The target is the SseB protein N-terminal domain-containing protein from Micavibrio aeruginosavorus.

Target sequence: MSTPDSDNANDNAPPLEELMMLAALDENATMAFYDALVGATVFVPGAVTGQTEDGPELELHVWQADDDSSFIPVFTSEALLEEATEGDPVPYLSFVMRDLLAAIDDAAITINPESDISLTLEPDEVQELLNAIIDDSEDDDDEE

Starting nanobody, numbered sequentially along the chain: EVQLVESGGGLVQAGGSLRLSCVASGINVSDNIMAWYRQPPGNERDWVATIAEEFILKADSVKGRFTVSRDNAKNTLYLQMNSLEPEDTATYYCWDRNNNIWGQGTLVTVSS

Backbone model:
Amino acid sequence: MSTPDSDNANDNAPPLEELMMLAALDENATMAFYDALVGATVFVPGAVTGQTEDGPELELHVWQADDDSSFIPVFTSEALLEEATEGDPVPYLSFVMRDLLAAIDDAAITINPESDISLTLEPDEVQELLNAIIDDSEDDDDEE
Amino acid sequence: EVQLVESGGGLVQAGGSLRLSCVASGINVSDNIMAWYRQPPGNERDWVATIAEEFILKADSVKGRFTVSRDNAKNTLYLQMNSLEPEDTATYYCWDRNNNIWGQGTLVTVSS
């Protein structure tokens, strides 16, 4: 564990893509990746399509895998989104990942599709990631 | 006890419209993250739309043809489906994310 230092604040947090790669190589690195992911800003192809009494109406792209299963594409950087769409100007939205996951908990999500390192989270894995957020708090106040 | 009861499904011709309702009890629909999902025959459940306190999310797979809304006085969530296509044939489910409770579903069949 490195000591935090104000002149190294960003150097103490590896890029999310690096944490993602480490988690792919070592299951002991998975929790660090999940912790970083849930707080990260992610980029999702989509657009504002209206305004309602319940706030803005946002439309998200749903992509199809080769086996015809559907997933929501999520990118950890604008550059990776642009690369996956081959430089076409595709409208996109940004979310804190935790908020996106809470809204689409029972849908599959693929992080950085079309890149060399991608990760698909199935609905049960999304729930596991959300539970990791809960495990970081003492949320069973009425039990024990 | 939280319960969600969907209604409004049925047989409809392609190009037609239906409005699905989800009547909630045990919760206030205005307080929770609520969603519509659908399960086409023989396939996995697909996300359609979510309505949360500060935003609505929709899947682009329905190409803007569907609108989610709620009527807080009736404690009811709606899915307005327009320009229906045969691929919209599915059982449609209402979901309360906060309690992880699903309704029983309502079947929509779109004939060509």

All structures and outcomes here are computed predictions, and none has been measured.

Round 1 tries I33F+T50V+E54R on the nanobody. Binder T50 rests against target A103 and hydrogen-bonds to its backbone, while I33 grazes target A102 and E54 grazes the target's D54–P56 loop. The variant ranks far lower than the start, which remains the incumbent. No reliable complex emerges, so contacts cannot say which swap is responsible.

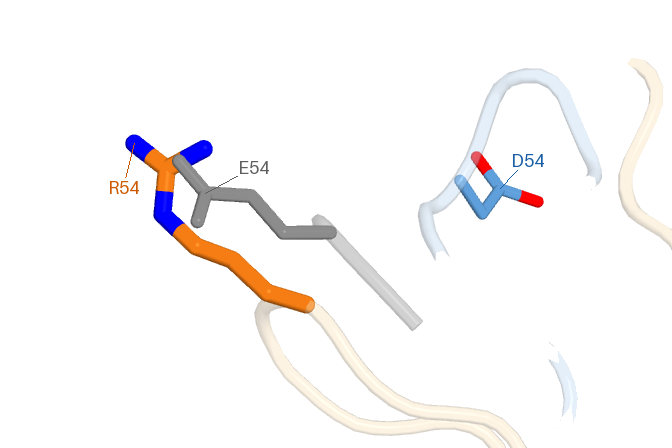
E54R beside target D54, with the old side chain gray, the new one orange and target residues blue. In every panel, a dashed line is a polar contact in that particular model; a bond that most other predictions lack is treated as absent in the text.

Round 2 is K58N+R97K. Binder K58 forms a salt bridge with target E57; R97 forms one with target D105 and hydrogen-bonds to the backbone of target A102. The predicted effect is negative. N58 keeps its backbone pairing but offers target E57 only a hydrogen bond, and K97 keeps its salt bridge but loses the backbone bond. Either weakened polar contact could explain the drop.

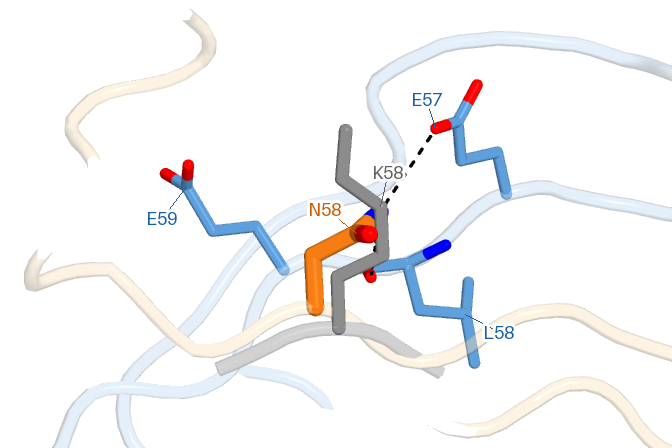
K58N with target E57, L58 and E59.

Round 3, K58N+A59R, replaces the same lysine along with an alanine that lightly contacts target E59, L60 and V62. It comes out far behind in the prediction, without a dependable binding mode. Arginine may crowd a stretch where the two backbones pair, compounding the lost salt bridge.

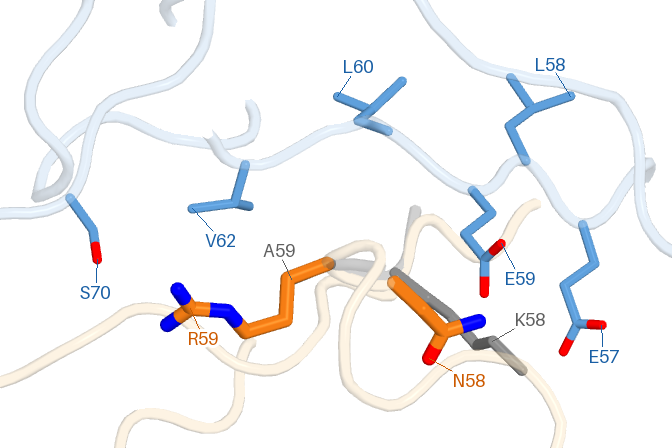
K58N+A59R laid onto the earlier pose, near target E57, E59, L60 and V62.

Round 4 makes E53P+E54D+L57I. Both binder glutamates skim the loop around target D54, and L57 lies against target L58 and F95. The ranking is essentially unchanged, so the incumbent stays. I57 meets target L58 and L60, while binder I51 and I56 lose contact with target D54. One hydrophobic contact seems to substitute for another.

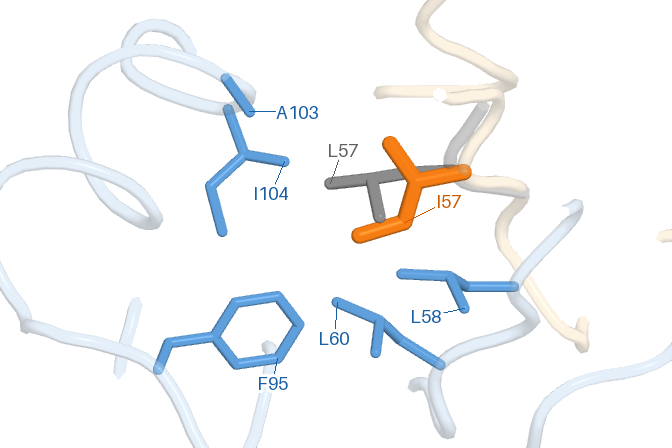
L57I among target L58, L60 and F95.

Round 5 tests I56T+R97W. Binder I56 touches target T52, D54 and E57, and R97 holds target A102 and D105. The calculation strongly disfavors the pair and cannot place the binder reliably. Threonine offers less nonpolar surface and tryptophan cannot form a salt bridge, so both are plausible causes.

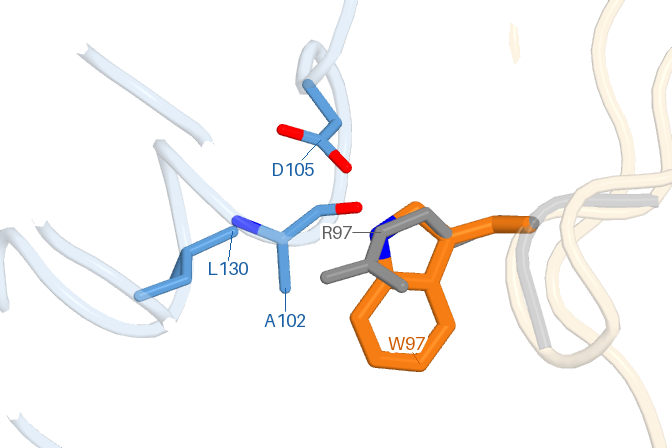
R97W laid onto the earlier pose, with target A102, D105 and L130.

Round 6 brings A52T+E54D, at two CDR2 positions that only brush the loop around target D54. This design is expected to be a stronger binder and becomes the incumbent. Both new residues remain marginal contacts, but binder F55 now reaches target L58. The benefit may be indirect, through the way CDR2 settles.

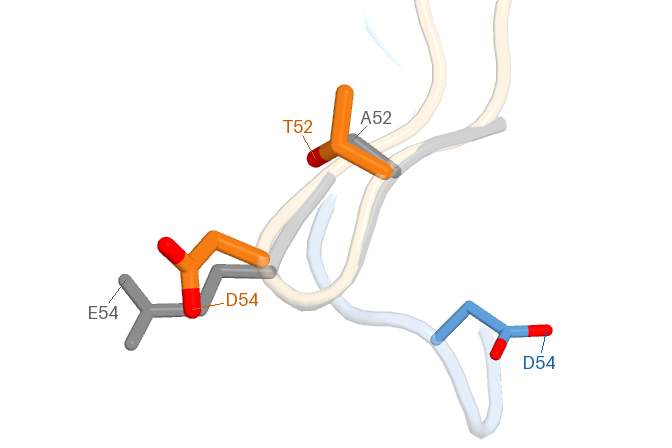
A52T+E54D beside target D54.

Round 7 applies T52A+E53R+D54Q to three binder residues that skirt target D54. The predicted effect is strongly negative. A52 has no lasting contact, and R53 and Q54 stay peripheral, which does little to explain so large a fall.

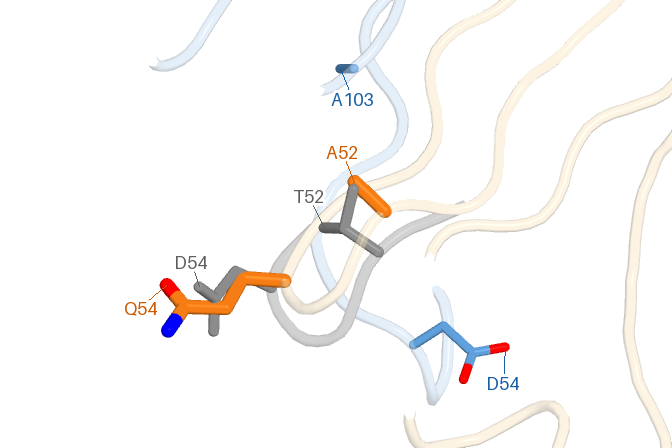
The binder swaps T52A+D54Q with target D54 and A103.

Round 8 is T52K+I56Y+A59W. Binder I56 sits against target T52, D54 and E57, whereas the other two positions have only glancing contacts. The design ranks far below the incumbent and yields no trustworthy complex. Three larger side chains may be more than this closely paired segment can accommodate.

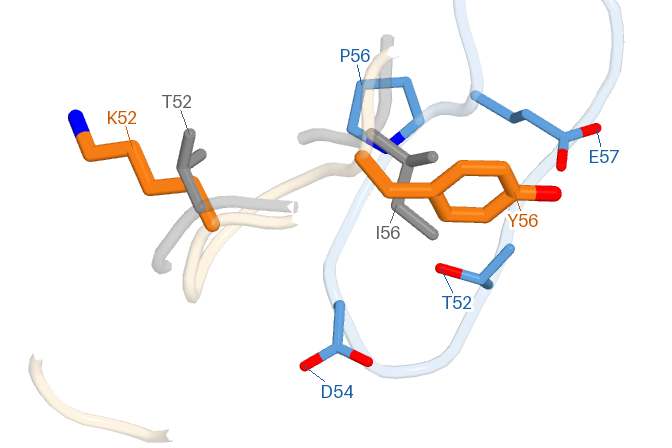
The binder swaps T52K+I56Y laid onto the earlier pose, near target T52, D54, P56 and E57.

Round 9 tries D54E+A59K, where the binder's aspartate borders the target's D54–P56 loop and its alanine borders target E59, L60 and V62. A much weaker binder is predicted. K59 presses on target V62, and E54 lies near the like-charged target D99. Binder Y37 loses its hydrogen bond to target D106, and W47 loses target L60. The long lysine may shift the interface, though the swaps are not separated.

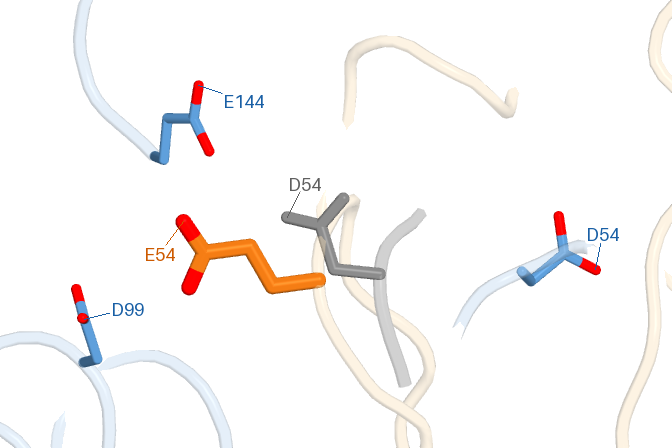
The binder swap D54E with target D54, D99 and E144.

Round 10 makes I51L+R97F. Binder I51 leans on target D54, and R97 bonds to target A102 and D105. The variant falls far behind in the prediction, and its placement is uncertain. Phenylalanine can make neither of arginine's polar bonds, a likely cost, though leucine may contribute.

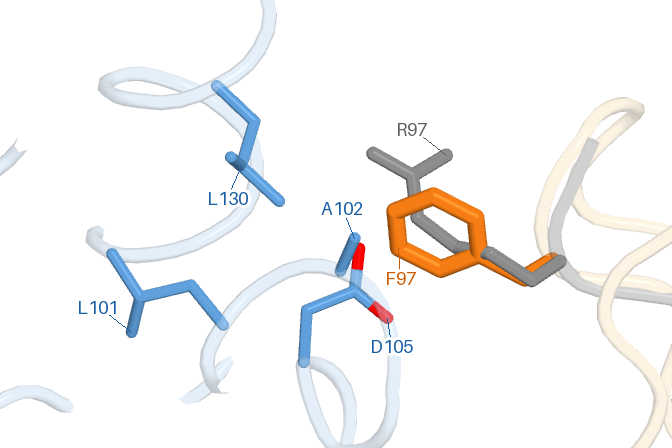
R97F laid onto the earlier pose, with target A102, D105 and L130.

Round 11, E53R+D54E, changes two acidic binder residues at the fringe of the target's D54 loop. It ranks level with the incumbent and is not kept. Contacts stay faint, suggesting that these positions are tolerant, and that E53R and D54E alone are unlikely to explain rounds 7 and 9.

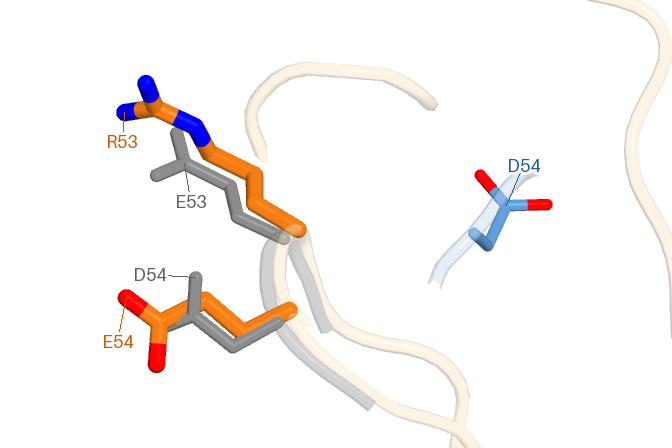
The binder swaps E53R+D54E beside target D54.

Round 12 tests I51F+A59S. Binder I51 contacts target D54, and A59 just reaches target E59, L60 and V62. The predicted effect is neutral, and the incumbent stands. F51 makes only slight contact and binder F55 loses its backbone bond to target D54, apparently at little cost. S59 behaves like alanine, consistent with a site suited to small residues.

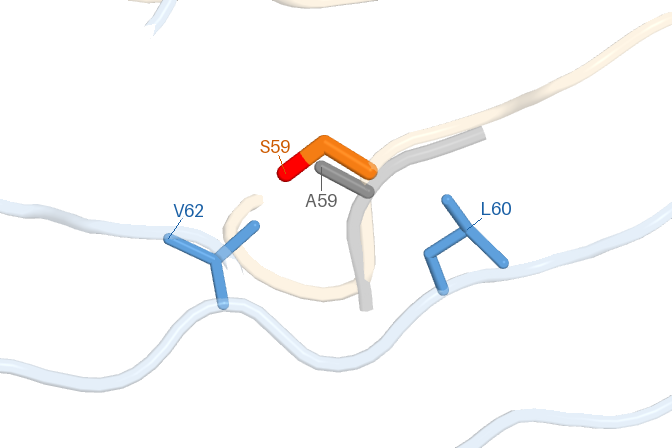
A59S next to target L60 and V62.

Round 13 is T50I+W95K+N100A. Binder T50 hydrogen-bonds to target A103, W95 covers target D105 and D106, and N100 has no stable partner. The calculation has no clear preference, so nothing carries forward. I50 contacts target A103 and I104, and K95 forms a salt bridge with target D105. These gains may offset the loss of T50's hydrogen bond and of links from binder Y37 and W102 to target D106.

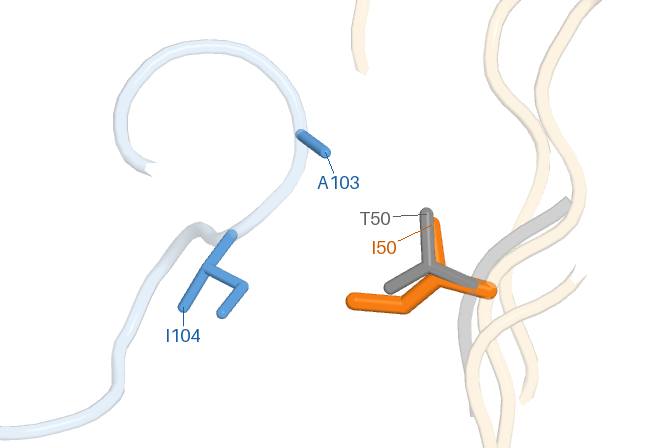
T50I with target A103 and I104.

Round 14 combines F55N+K58M+R97V. Binder F55 lies over target P56 and L58, while K58 and R97 pair with target E57 and D105. The result ranks far lower, with no credible docked structure. Removing an aromatic contact and both salt bridges probably costs too much, but no single swap can be blamed.

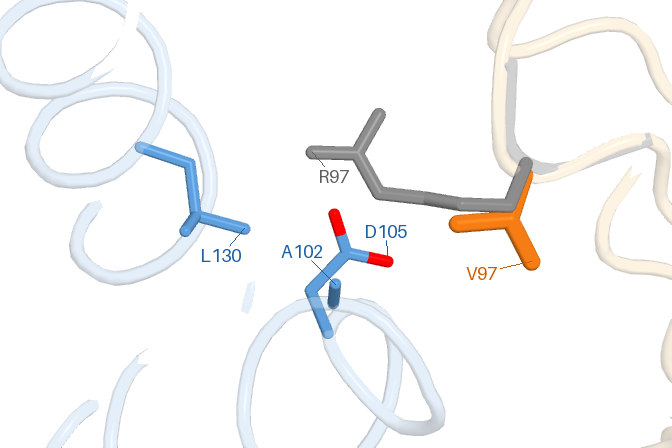
R97V laid onto the earlier pose, with target A102, D105 and L130.

Round 15, D54F+A59Y+R97Y, replaces two lightly engaged binder residues and the arginine that bonds to target A102 and D105. It is heavily disfavored by the calculation, which settles on no firm arrangement. Bulk at binder position 59 and lost charge at 97 are again the suspects.

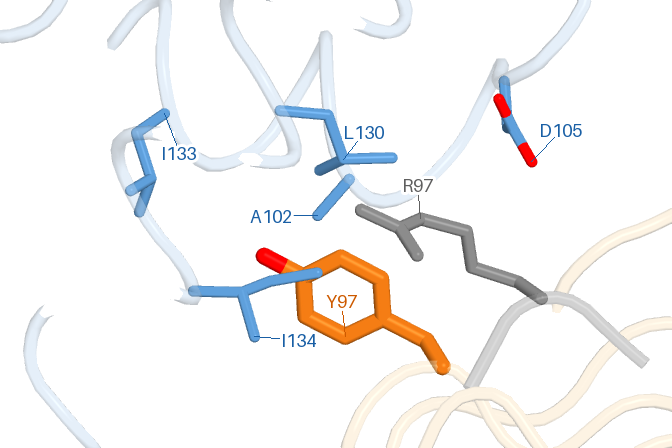
R97Y with target A102, D105, L130, I133 and I134.

Round 16 makes I33V+T52P+N100G. Binder I33 rests on target A102, T52 grazes target D54, and N100 makes no persistent contact. The variant is expected to be a far weaker binder. There is no reliable complex to inspect; proline might distort CDR2, or the shorter valine might lose its contact.

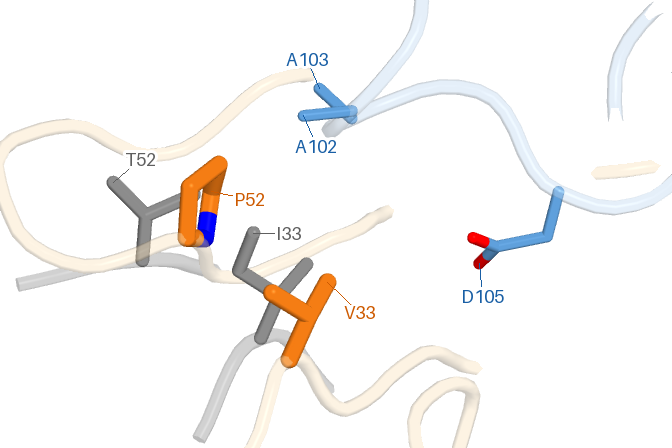
I33V+T52P with target A102, A103 and D105.

Round 17 tries F55Y+L57I. Both binder residues touch target L58, with F55 also on target P56 and L57 on target F95. The pair comes out far behind in the prediction and has no convincing placement. Since L57I is tolerated in round 4, tyrosine's hydroxyl at a nonpolar patch is the likelier cause, although the backgrounds differ.

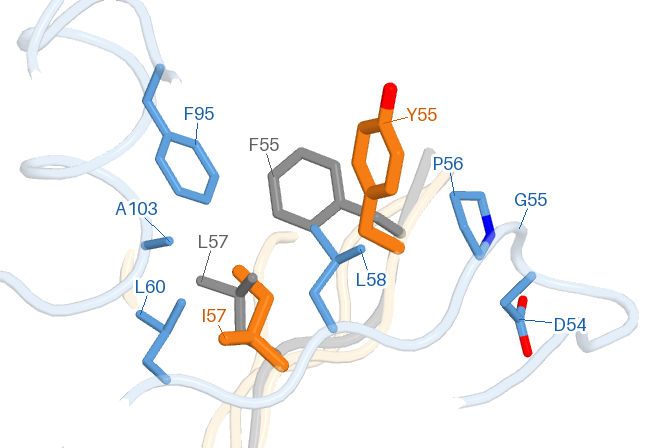
F55Y+L57I laid onto the earlier pose, near target P56, L58, L60 and F95.

Round 18 is N32H+I56M+N100R. Binder I56 contacts target T52, D54 and E57, and neither asparagine steadily engages the target. The design ranks higher and becomes the incumbent. R100 hydrogen-bonds to target N131, M56 keeps target T52, E57 and the backbone pairing, and H32 stays unengaged. Binder Y37, L57 and K58 gain contacts with target D105, I104 and E59 respectively, while R97 loses its bond to target A102. Arginine's reach and methionine's flexibility may both help, but neither is isolated.

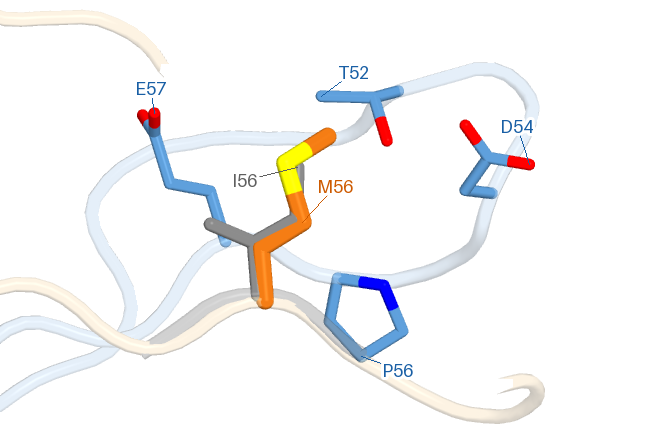
I56M with target T52, D54, P56 and E57.

This incumbent is the best design overall. It carries N32H+A52T+E54D+I56M+N100R, ranks far higher than the start, and has a confidently predicted interface.

Final sequence: EVQLVESGGGLVQAGGSLRLSCVASGINVSDHIMAWYRQPPGNERDWVATITEDFMLKADSVKGRFTVSRDNAKNTLYLQMNSLEPEDTATYYCWDRNNRIWGQGTLVTVSS

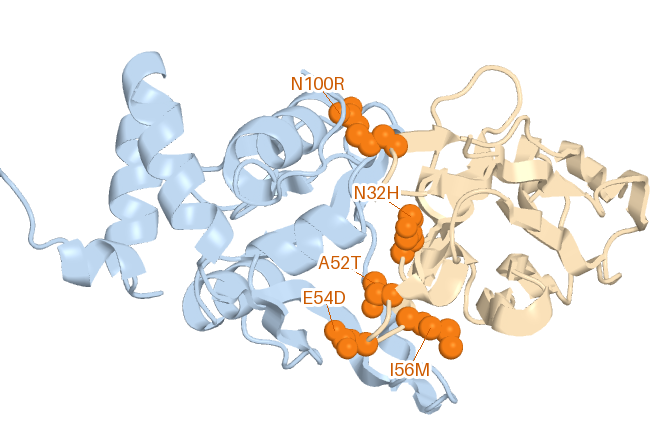
The final complex, with the target pale blue, the binder pale orange and side chains that differ from the start as orange spheres.

The predictions favor a binder whose residues 56, 58 and 60 pair backbone to backbone with the target's P56–L60 strand. Nonpolar side chains support that pairing: binder F55, L57 and W47 cover a patch including target L58, L60, I72, F95 and I104, and isoleucine or methionine suits binder position 56. Around this core, the acidic target favors positive charges and hydrogen-bond donors. Binder K58 faces target E57, R70 faces target D54, W95 and R97 face target D105, and Y37 and R45 face target D106. Binder R100 extends the interface to target N131.

Binder positions 53 and 54 accept some variety, while 59 appears to need a small residue such as alanine or serine. The predictions disfavor designs that put bulk at 59 or replace F55, K58 or R97, even conservatively. Because every swap is tested alongside others, these preferences remain inferences.